We start with an antibody Fv posed against a nucleotidyltransferase domain-containing protein from Halobacteria. Its heavy chain is HC, its light chain is LC, and residues are numbered sequentially along each chain as shown. Keep in mind that the structures and binding effects here are calculated, not measured in a lab. Whether any of these designs really binds is unknown.

Target sequence: MRLSETNLRRLRDLCLEHYREEESNIRSIILYGGAAKNFVGDEHEPGDFDLNVFFSDQASISSTHGRPEIIGEYDDLEVEVMRNRVPDGMSVRQYVEAQDSKRWRRIREEPIVCIYPGIKRETWE

Starting design: VH: QVQLVQSGAEVKKPGASVKLSCKASGYRLKHVYIHWVRQAPGQSLEWLGWILQRNGETQYSQKFQDRVTITRDTSARTSYMELSSLRSGDTAVYFCARIQYVSAYPLLGYWGKGTLVTVSS VL: DIQMTQSPDSLAVSLGERATINCKSSQSLLSSDNKKNALAWYQQKPGQPPKVLIYWASRRLSGVPDRFSASGSGTDFTLTISSLQAADVAVYYCHQALNSRWTFGQGTKVEIK

Here is the predicted structure of the unmutated complex.
Amino acid sequence: MRLSETNLRRLRDLCLEHYREEESNIRSIILYGGAAKNFVGDEHEPGDFDLNVFFSDQASISSTHGRPEIIGEYDDLEVEVMRNRVPDGMSVRQYVEAQDSKRWRRIREEPIVCIYPGIKRETWE
Amino acid sequence: QVQLVQSGAEVKKPGASVKLSCKASGYRLKHVYIHWVRQAPGQSLEWLGWILQRNGETQYSQKFQDRVTITRDTSARTSYMELSSLRSGDTAVYFCARIQYVSAYPLLGYWGKGTLVTVSS
Amino acid sequence: DIQMTQSPDSLAVSLGERATINCKSSQSLLSSDNKKNALAWYQQKPGQPPKVLIYWASRRLSGVPDRFSASGSGTDFTLTISSLQAADVAVYYCHQALNSRWTFGQGTKVEIK
Repeated sequence: MRLSETNLRRLRDLCLEHYREEESNIRSIILYGGAAKNFVGDEHEPGDFDLNVFFSDQASISSTHGRPEIIGEYDDLEVEVMRNRVPDGMSVRQYVEAQDSKRWRRIREEPIVCIYPGIKRETWE
Repeated sequence: QVQLVQSGAEVKKPGASVKLSCKASGYRLKHVYIHWVRQAPGQSLEWLGWILQRNGETQYSQKFQDRVTITRDTSARTSYMELSSLRSGDTAVYFCARIQYVSAYPLLGYWGKGTLVTVSS
Repeated sequence: DIQMTQSPDSLAVSLGERATINCKSSQSLLSSDNKKNALAWYQQKPGQPPKVLIYWASRRLSGVPDRFSASGSGTDFTLTISSLQAADVAVYYCHQALNSRWTFGQGTKVEIK
């Protein structure tokens, strides 16, 4: 089934509740992977919900270097988060473009959907 | 919705073993942990252990680790708990529960109705 | 295993009055990963499995009435029912999930005086 904006708002709210102590330090929340592909046109159902959360450098959150954290469940699927601290003076796009891992190269080449602060296709913030 | 269906009541003699089952449904998660918890009549909850359904990894309470074995059948979506060398103090209701992730906290959020095991001589 | 000790073992409280339950752990429940305490509170009514009320020591699960609140850090934790109702008569358990081996407290029975 195709994901709707209502579904994305529910995922956003789940993520914001999880990071509520740091909410003022959240720059953006980005949906990627199968769920992002589903939202923009692919009809294959996602196996989970994958989020990248981008924090300002003032956040007391460390960037994820290993497996994503399971922060909750939505529609009986796991909601997983990768945390990213963005250095002061850098945009989220600049941060993403600077990443050199195989994981980041794949993510940059596939559909993404910003779900916070607003729902917007193919943008990092 | 998530459902945990447990096997029926058992009556055992001291020294025997019991193997209980817990069939879980209504989920699509990749990481399904099933926990086993018991409660003797009028007594406290006691955590026995858990199993990760996809790979069979387990952890046990130190109190019970010599007598409890938790296994699974992934195709049947079923967890099993076997308690050996039964004694009268093992008379209890045995619950299975599935982890519910809320804000990264692994809650025991979904419970079976429990299985009564009576150990009498 | 981490020992979890509740006090009191039982208490009787008049309807509309405040009930306070304490829980102590044998070691800190503060998770180094996220600086949160891996402590939950469960409610169990006769003939039923437990239900979760509180997680991360102080966060109320959705749908749990506002009269339930909790606080604490490290080794000392408190559950408070600000105005006891008949539906709150139950046994309350604290529970730690800090590591791979979990522990319940012995429980506190709450009754109407």

The patch under the antibody is rich in acids. In HC, the first loop does much of the work. The R28 side chain forms salt bridges with target E45 and D75, L29 lies against target E73, L77 and E78, K30 pairs with target D48, and H31 sits on target I70 and hydrogen-bonds to E78. From the third loop, R98 pairs with target E73 and Y101 covers target I70 and G72, while S103 and A104 run along target H18, E69 and I71. LC contributes mainly R59, which reaches target E21 while sitting close to the like-charged target R20.

Each round makes two changes to the best design so far, which we call the baseline. Try guessing each result before you hear it.

## Round 1: HC H31K and HC S103Y

Both changes are in HC. H31 rests on target I70 and E78 and hydrogen-bonds to E78. S103 touches target H18, bonds to it through side chain and backbone, and pairs backbone to backbone with target I71.

The pair is predicted to be severely damaging, so the baseline stays. The model no longer places the binder reliably, which leaves no new contacts to read. One possible reason is size: tyrosine is far bulkier than the serine it replaces beside H18.

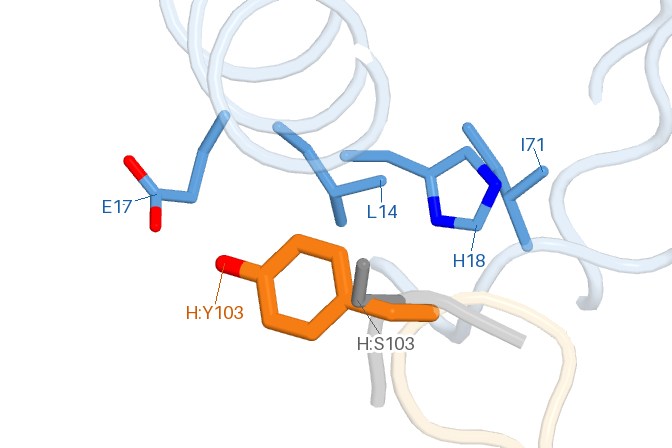
HC S103Y, with the old serine in gray, the new tyrosine in orange and target residues L14, E17, H18 and I71 in blue. Dashes in these pictures mark polar contacts in a single prediction; the description keeps to bonds found in a majority of the models.

## Round 2: HC Y27I and HC I99V

These two HC residues sit at the rim. Y27 just reaches target D76, and I99 just reaches target E73.

The changes are predicted to be tolerated, with about the same result, and the baseline stays. I27 loses its slight touch, while V99 keeps its own. Nearby, the backbones of R28 and K30 lose hydrogen bonds to target D76 and E78. Swapping one greasy side chain for a slightly smaller one at 99 probably asks little of the interface.

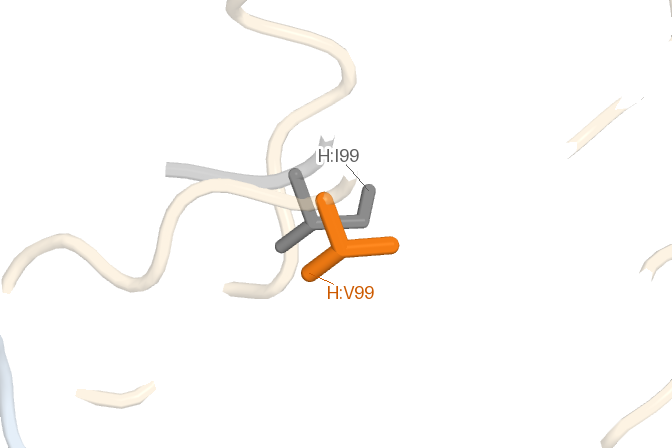
HC I99V, a position with no target residue close enough to be drawn.

## Round 3: LC L30Y and LC D33N

Now to the first loop of LC, where neither L30 nor D33 has a steady contact with the target.

The modelled interaction gets stronger, and both changes join the baseline. Y30 and N33 still don't touch the target, but the side chain of neighboring LC K35 now hydrogen-bonds to the backbone of target S60. D33N also removes a negative charge, which may ease repulsion from an acidic target. The contacts can't tell us which change matters.

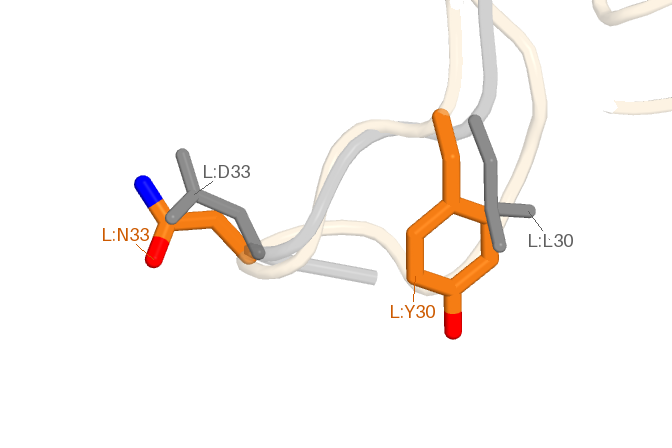
LC L30Y and D33N, with no target residue close enough to be drawn.

## Round 4: HC L29Y and HC Y101H

Back in HC, L29 lies against target E73, L77 and E78. Y101 covers target I70, G72 and E73, and its backbone hydrogen-bonds to E73.

Together, the changes are predicted to destabilize the complex by a large margin, so neither is kept. No dependable placement comes out of the model. Histidine is smaller and more polar than tyrosine, so it may cover I70 less well, but L29Y could be equally to blame.

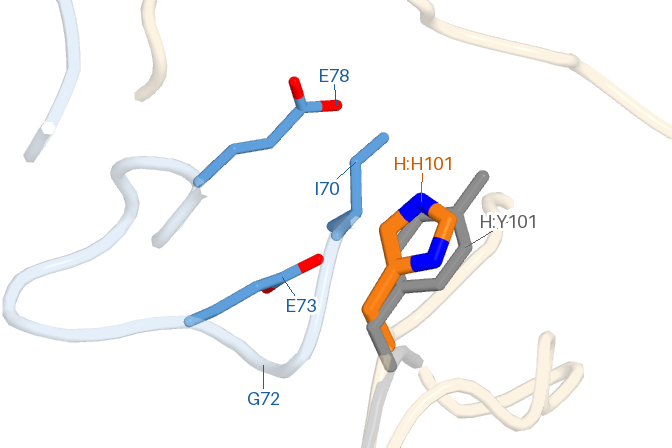
HC Y101H beside target residues I70, G72, E73 and E78.

## Round 5: HC R28W and HC H31R

In the current baseline, R28 pairs backbone to backbone with target D76 and lies against target L77. H31 keeps its place on target I70 and its hydrogen bonds to E78.

The prediction is again heavily damaging, and the baseline is unchanged. The new side chains have no trustworthy position. R28W gives up a positive charge in an acidic neighborhood, a plausible cost. H31R adds one near E78, yet that doesn't rescue the pair.

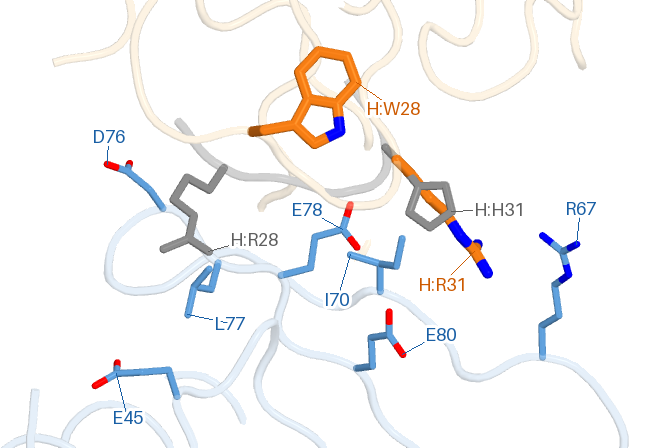
HC H31R and R28W near target residues E45, R67, I70, D76, L77, E78 and E80.

## Round 6: LC N34Q and LC K36R

In the first LC loop, N34 comes just within reach of target E69, and K36 just within reach of target E21.

This pair is predicted to be advantageous, and both changes are carried forward. The Q34 side chain hydrogen-bonds to target E69. R36 forms a salt bridge with target E21 and hydrogen bonds to both the side chain and backbone of target H18. Arginine keeps lysine's positive charge but offers more hydrogen-bonding groups, which probably helps here.

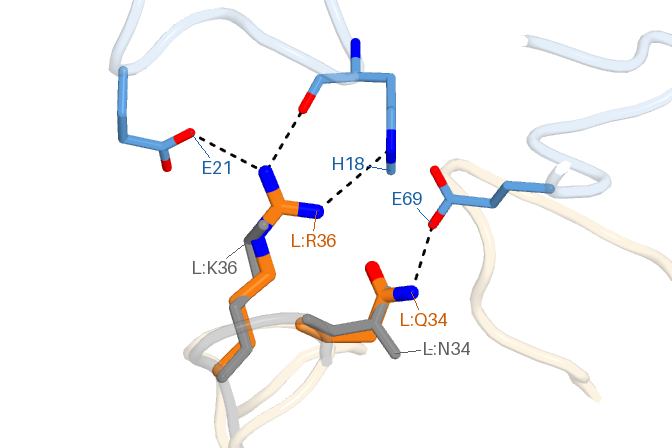
LC K36R and N34Q facing target residues H18, E21 and E69.

## Round 7: HC Y101H and LC R59N

Y101H returns, this time with a change in the second LC loop. Y101 sits on target I70 and G72, with a backbone hydrogen bond to E73. R59 pairs with target E21 and lies along R20.

The modelled interaction gets much weaker, and the baseline holds. H101 keeps its neighbors and even adds a side-chain hydrogen bond to E73. N59 merely brushes R20, and LC R36 loses its salt bridge with E21. Uncharged asparagine can't pair with E21, a likely part of the loss, though the two changes aren't separated.

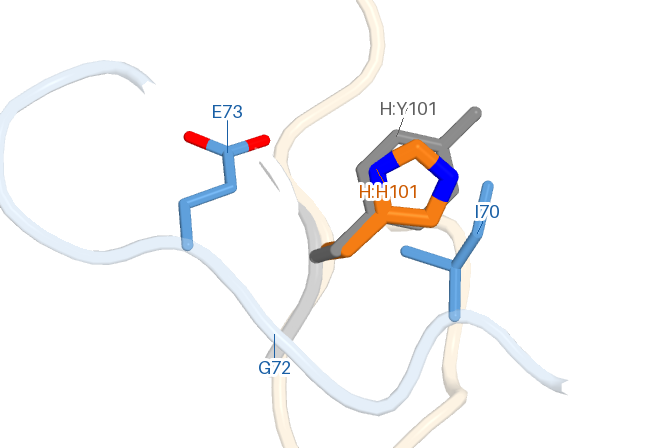
HC Y101H against target residues I70, G72 and E73.

## Round 8: HC G26P and LC W102F

G26, just ahead of the HC loop contacts, lightly meets target D76. W102, in the third LC loop, has no steady contact with the target.

The complex is predicted to be stabilized, and both changes enter the baseline. P26 touches D76 as lightly as before, and F102 touches nothing. Around them, HC L29 and R98 gain contacts with target D76, while K30 loses its backbone bond to E78 and H31 its contact with I70. That mixed picture doesn't explain the gain.

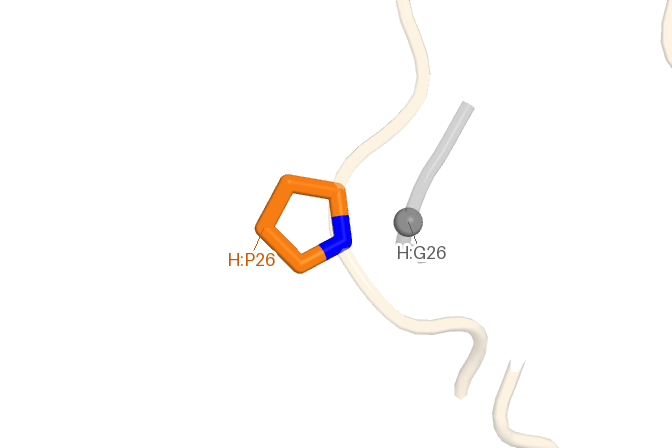
HC G26P, with no target residue close enough to be drawn.

## Round 9: HC L29R and HC A104Y

L29 lies against target E73, D76, L77 and E78, and pairs backbone to backbone with D76. A104 makes the same kind of backbone pairing with target I71.

The changes are predicted to be strongly damaging, and both are dropped. The model gives no reliable arrangement for either new residue. A104Y puts a large ring where a very small side chain sat, so crowding is a fair suspicion. Arginine's charge at 29, amid acids, doesn't save the pair.

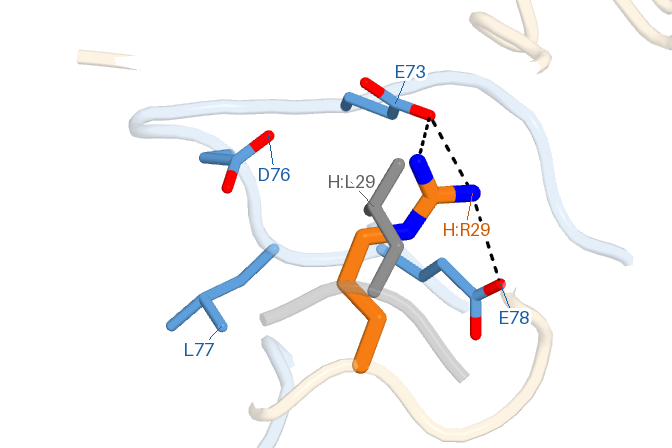
HC L29R beside target residues E73, D76, L77 and E78.

## Round 10: HC R98N and LC R59L

Two arginines change at once. HC R98 forms salt bridges with target E73 and D76. LC R59 does so with target E17 and E21, and its side chain also bonds to the backbone of E17.

The modelled interaction gets plainly weaker, so the baseline stands. N98 has no steady contact, and L59 only skims target R20. Neither replacement carries a charge, so the salt bridges are gone, which is the simplest explanation. How the loss divides between them is unknown.

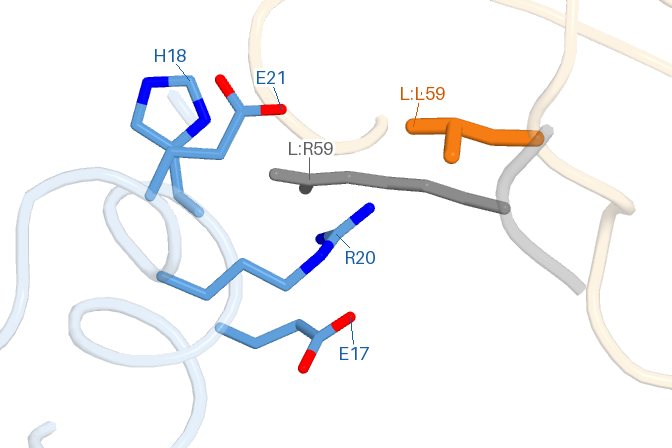
LC R59L near target residues E17, H18, R20 and E21.

## Round 11: HC I99L and LC R36L

I99 has its usual slight touch on target E73. LC R36 holds target H18 through hydrogen bonds and E21 through a salt bridge.

Here the complex is predicted to be destabilized, a plain step down, and the baseline stays. L99 meets E73 much as isoleucine did. L36 has no steady contact at all. Losing a charged, polar side chain opposite E21 and H18 is the likelier cause, although I99L isn't tested alone.

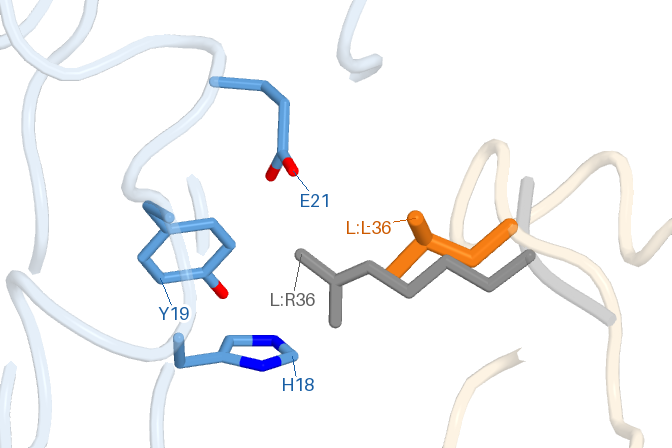
LC R36L near target residues H18, Y19 and E21.

## Round 12: HC H31N and HC A104Y

H31 hydrogen-bonds to target E78 through side chain and backbone. A104 pairs its backbone with target I71, and tyrosine is tried there again.

A large loss is predicted, and the baseline remains. Once more, the model can't settle the binder, so there are no new contacts to trust. Tyrosine's bulk at 104 may again be the problem, and asparagine at 31 lacks histidine's aromatic ring. Either could contribute.

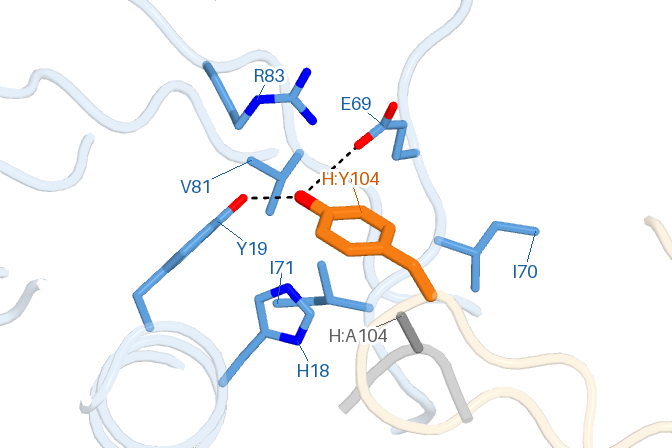
HC A104Y among target residues H18, Y19, E69, I70, I71, V81 and R83.

## Round 13: HC Y101H and LC R59K

Y101 covers target I70, G72 and E73. R59 has its salt bridges with target E17 and E21. This time its replacement keeps the positive charge.

Even so, the pair is predicted to be highly damaging, and the baseline doesn't move. H101 retains all of tyrosine's listed contacts, so they don't explain the result. K59 still lies by R20 but loses both acids, and LC R36 loses E21 too. Lysine's fewer hydrogen-bonding groups may make it a poorer stand-in for arginine.

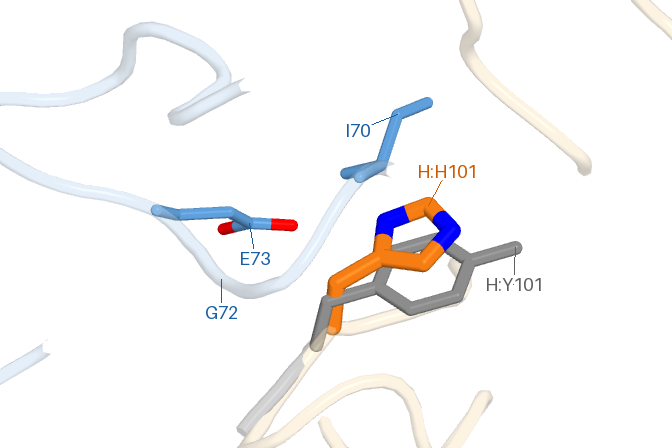
HC Y101H against target residues I70, G72 and E73.

## Round 14: HC P106K and LC K35G

P106, in the third HC loop, doesn't contact the target. The LC K35 side chain hydrogen-bonds to the backbone of target S60.

The modelled interaction gets stronger, and both changes are adopted. K106 makes no steady contact, and G35, with no side chain to offer, gives up the bond to S60. Elsewhere, HC K30 regains its backbone bond to target E78, while R98 loses its salt bridge with E73. The contacts don't account for the improvement.

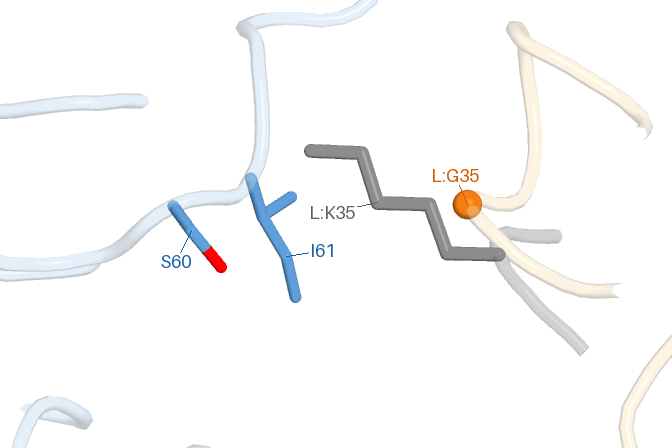
LC K35G near target residues S60 and I61.

## Round 15: HC L29Y and LC R36K

L29 lies against target E73, D76 and E78, with its backbone paired to D76. LC R36 grips target H18 and E21.

The combination is predicted to be damaging by a wide margin, and the baseline is kept. Y29 holds on to E73, E78 and the backbone pairing, so its contacts reveal little. K36 slips to the edge of H18 and E21, perhaps because lysine has fewer hydrogen-bonding groups than arginine.

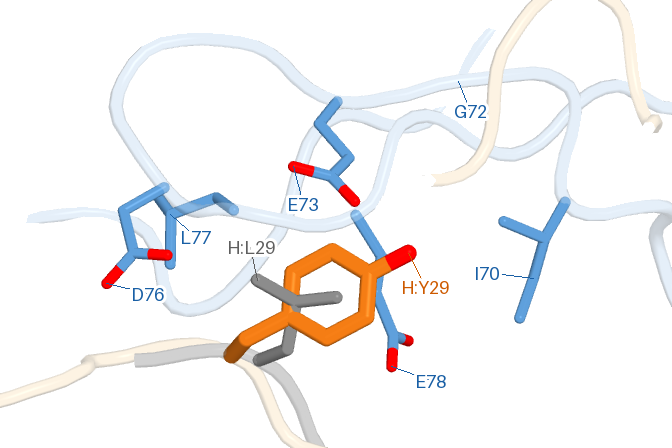
HC L29Y beside target residues I70, G72, E73, D76, L77 and E78.

## Where this leaves us

The best design is the baseline after round 14. It carries G26P and P106K in HC, and L30Y, D33N, N34Q, K35G, K36R and W102F in LC. Its predicted gain over the start is large.

Final design: VH: QVQLVQSGAEVKKPGASVKLSCKASPYRLKHVYIHWVRQAPGQSLEWLGWILQRNGETQYSQKFQDRVTITRDTSARTSYMELSSLRSGDTAVYFCARIQYVSAYKLLGYWGKGTLVTVSS VL: DIQMTQSPDSLAVSLGERATINCKSSQSLYSSNQGRNALAWYQQKPGQPPKVLIYWASRRLSGVPDRFSASGSGTDFTLTISSLQAADVAVYYCHQALNSRFTFGQGTKVEIK

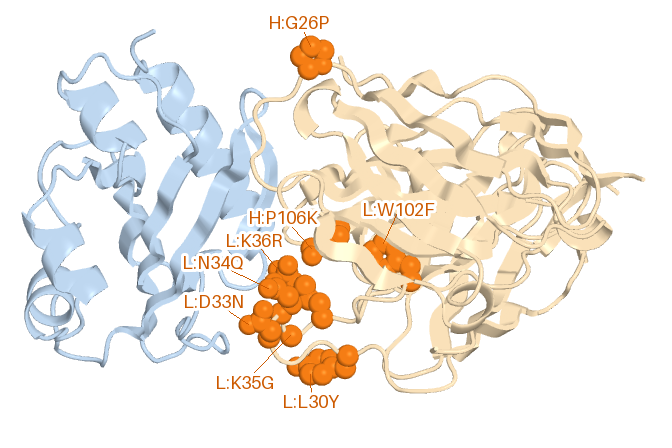
The whole final complex, target in pale blue and binder in pale orange, with the side chains that differ from the start as orange spheres.

So what does this target want? It shows the binder an acidic surface with a few greasy spots, and the predictions favor positive charge placed precisely. In LC, they favor arginine at 36, facing H18 and E21, and at 59, facing E21. Lysine does worse than arginine in the pairs that tested it, so charge alone seems insufficient. Q34 adds a polar contact with E69.

In HC, the predictions favor keeping R28 and R98 near the acids, L29 and H31 along the strand from I70 to E78, and Y101 over I70 and G72. K30 pairs with D48 but was never changed, so its importance is untested. At 103 and 104, small side chains look safest beside H18 and I71.

Avoid bulk at 103 and 104, histidine at 101, and uncharged replacements for the LC arginines. Every one of these warnings comes from paired changes, so treat them as strong suspicions, not isolated effects. Position 99 seems more forgiving, at least toward valine. Finally, several favorable pairs lie at residues that hardly touch the target, and there the contacts don't tell us why they help.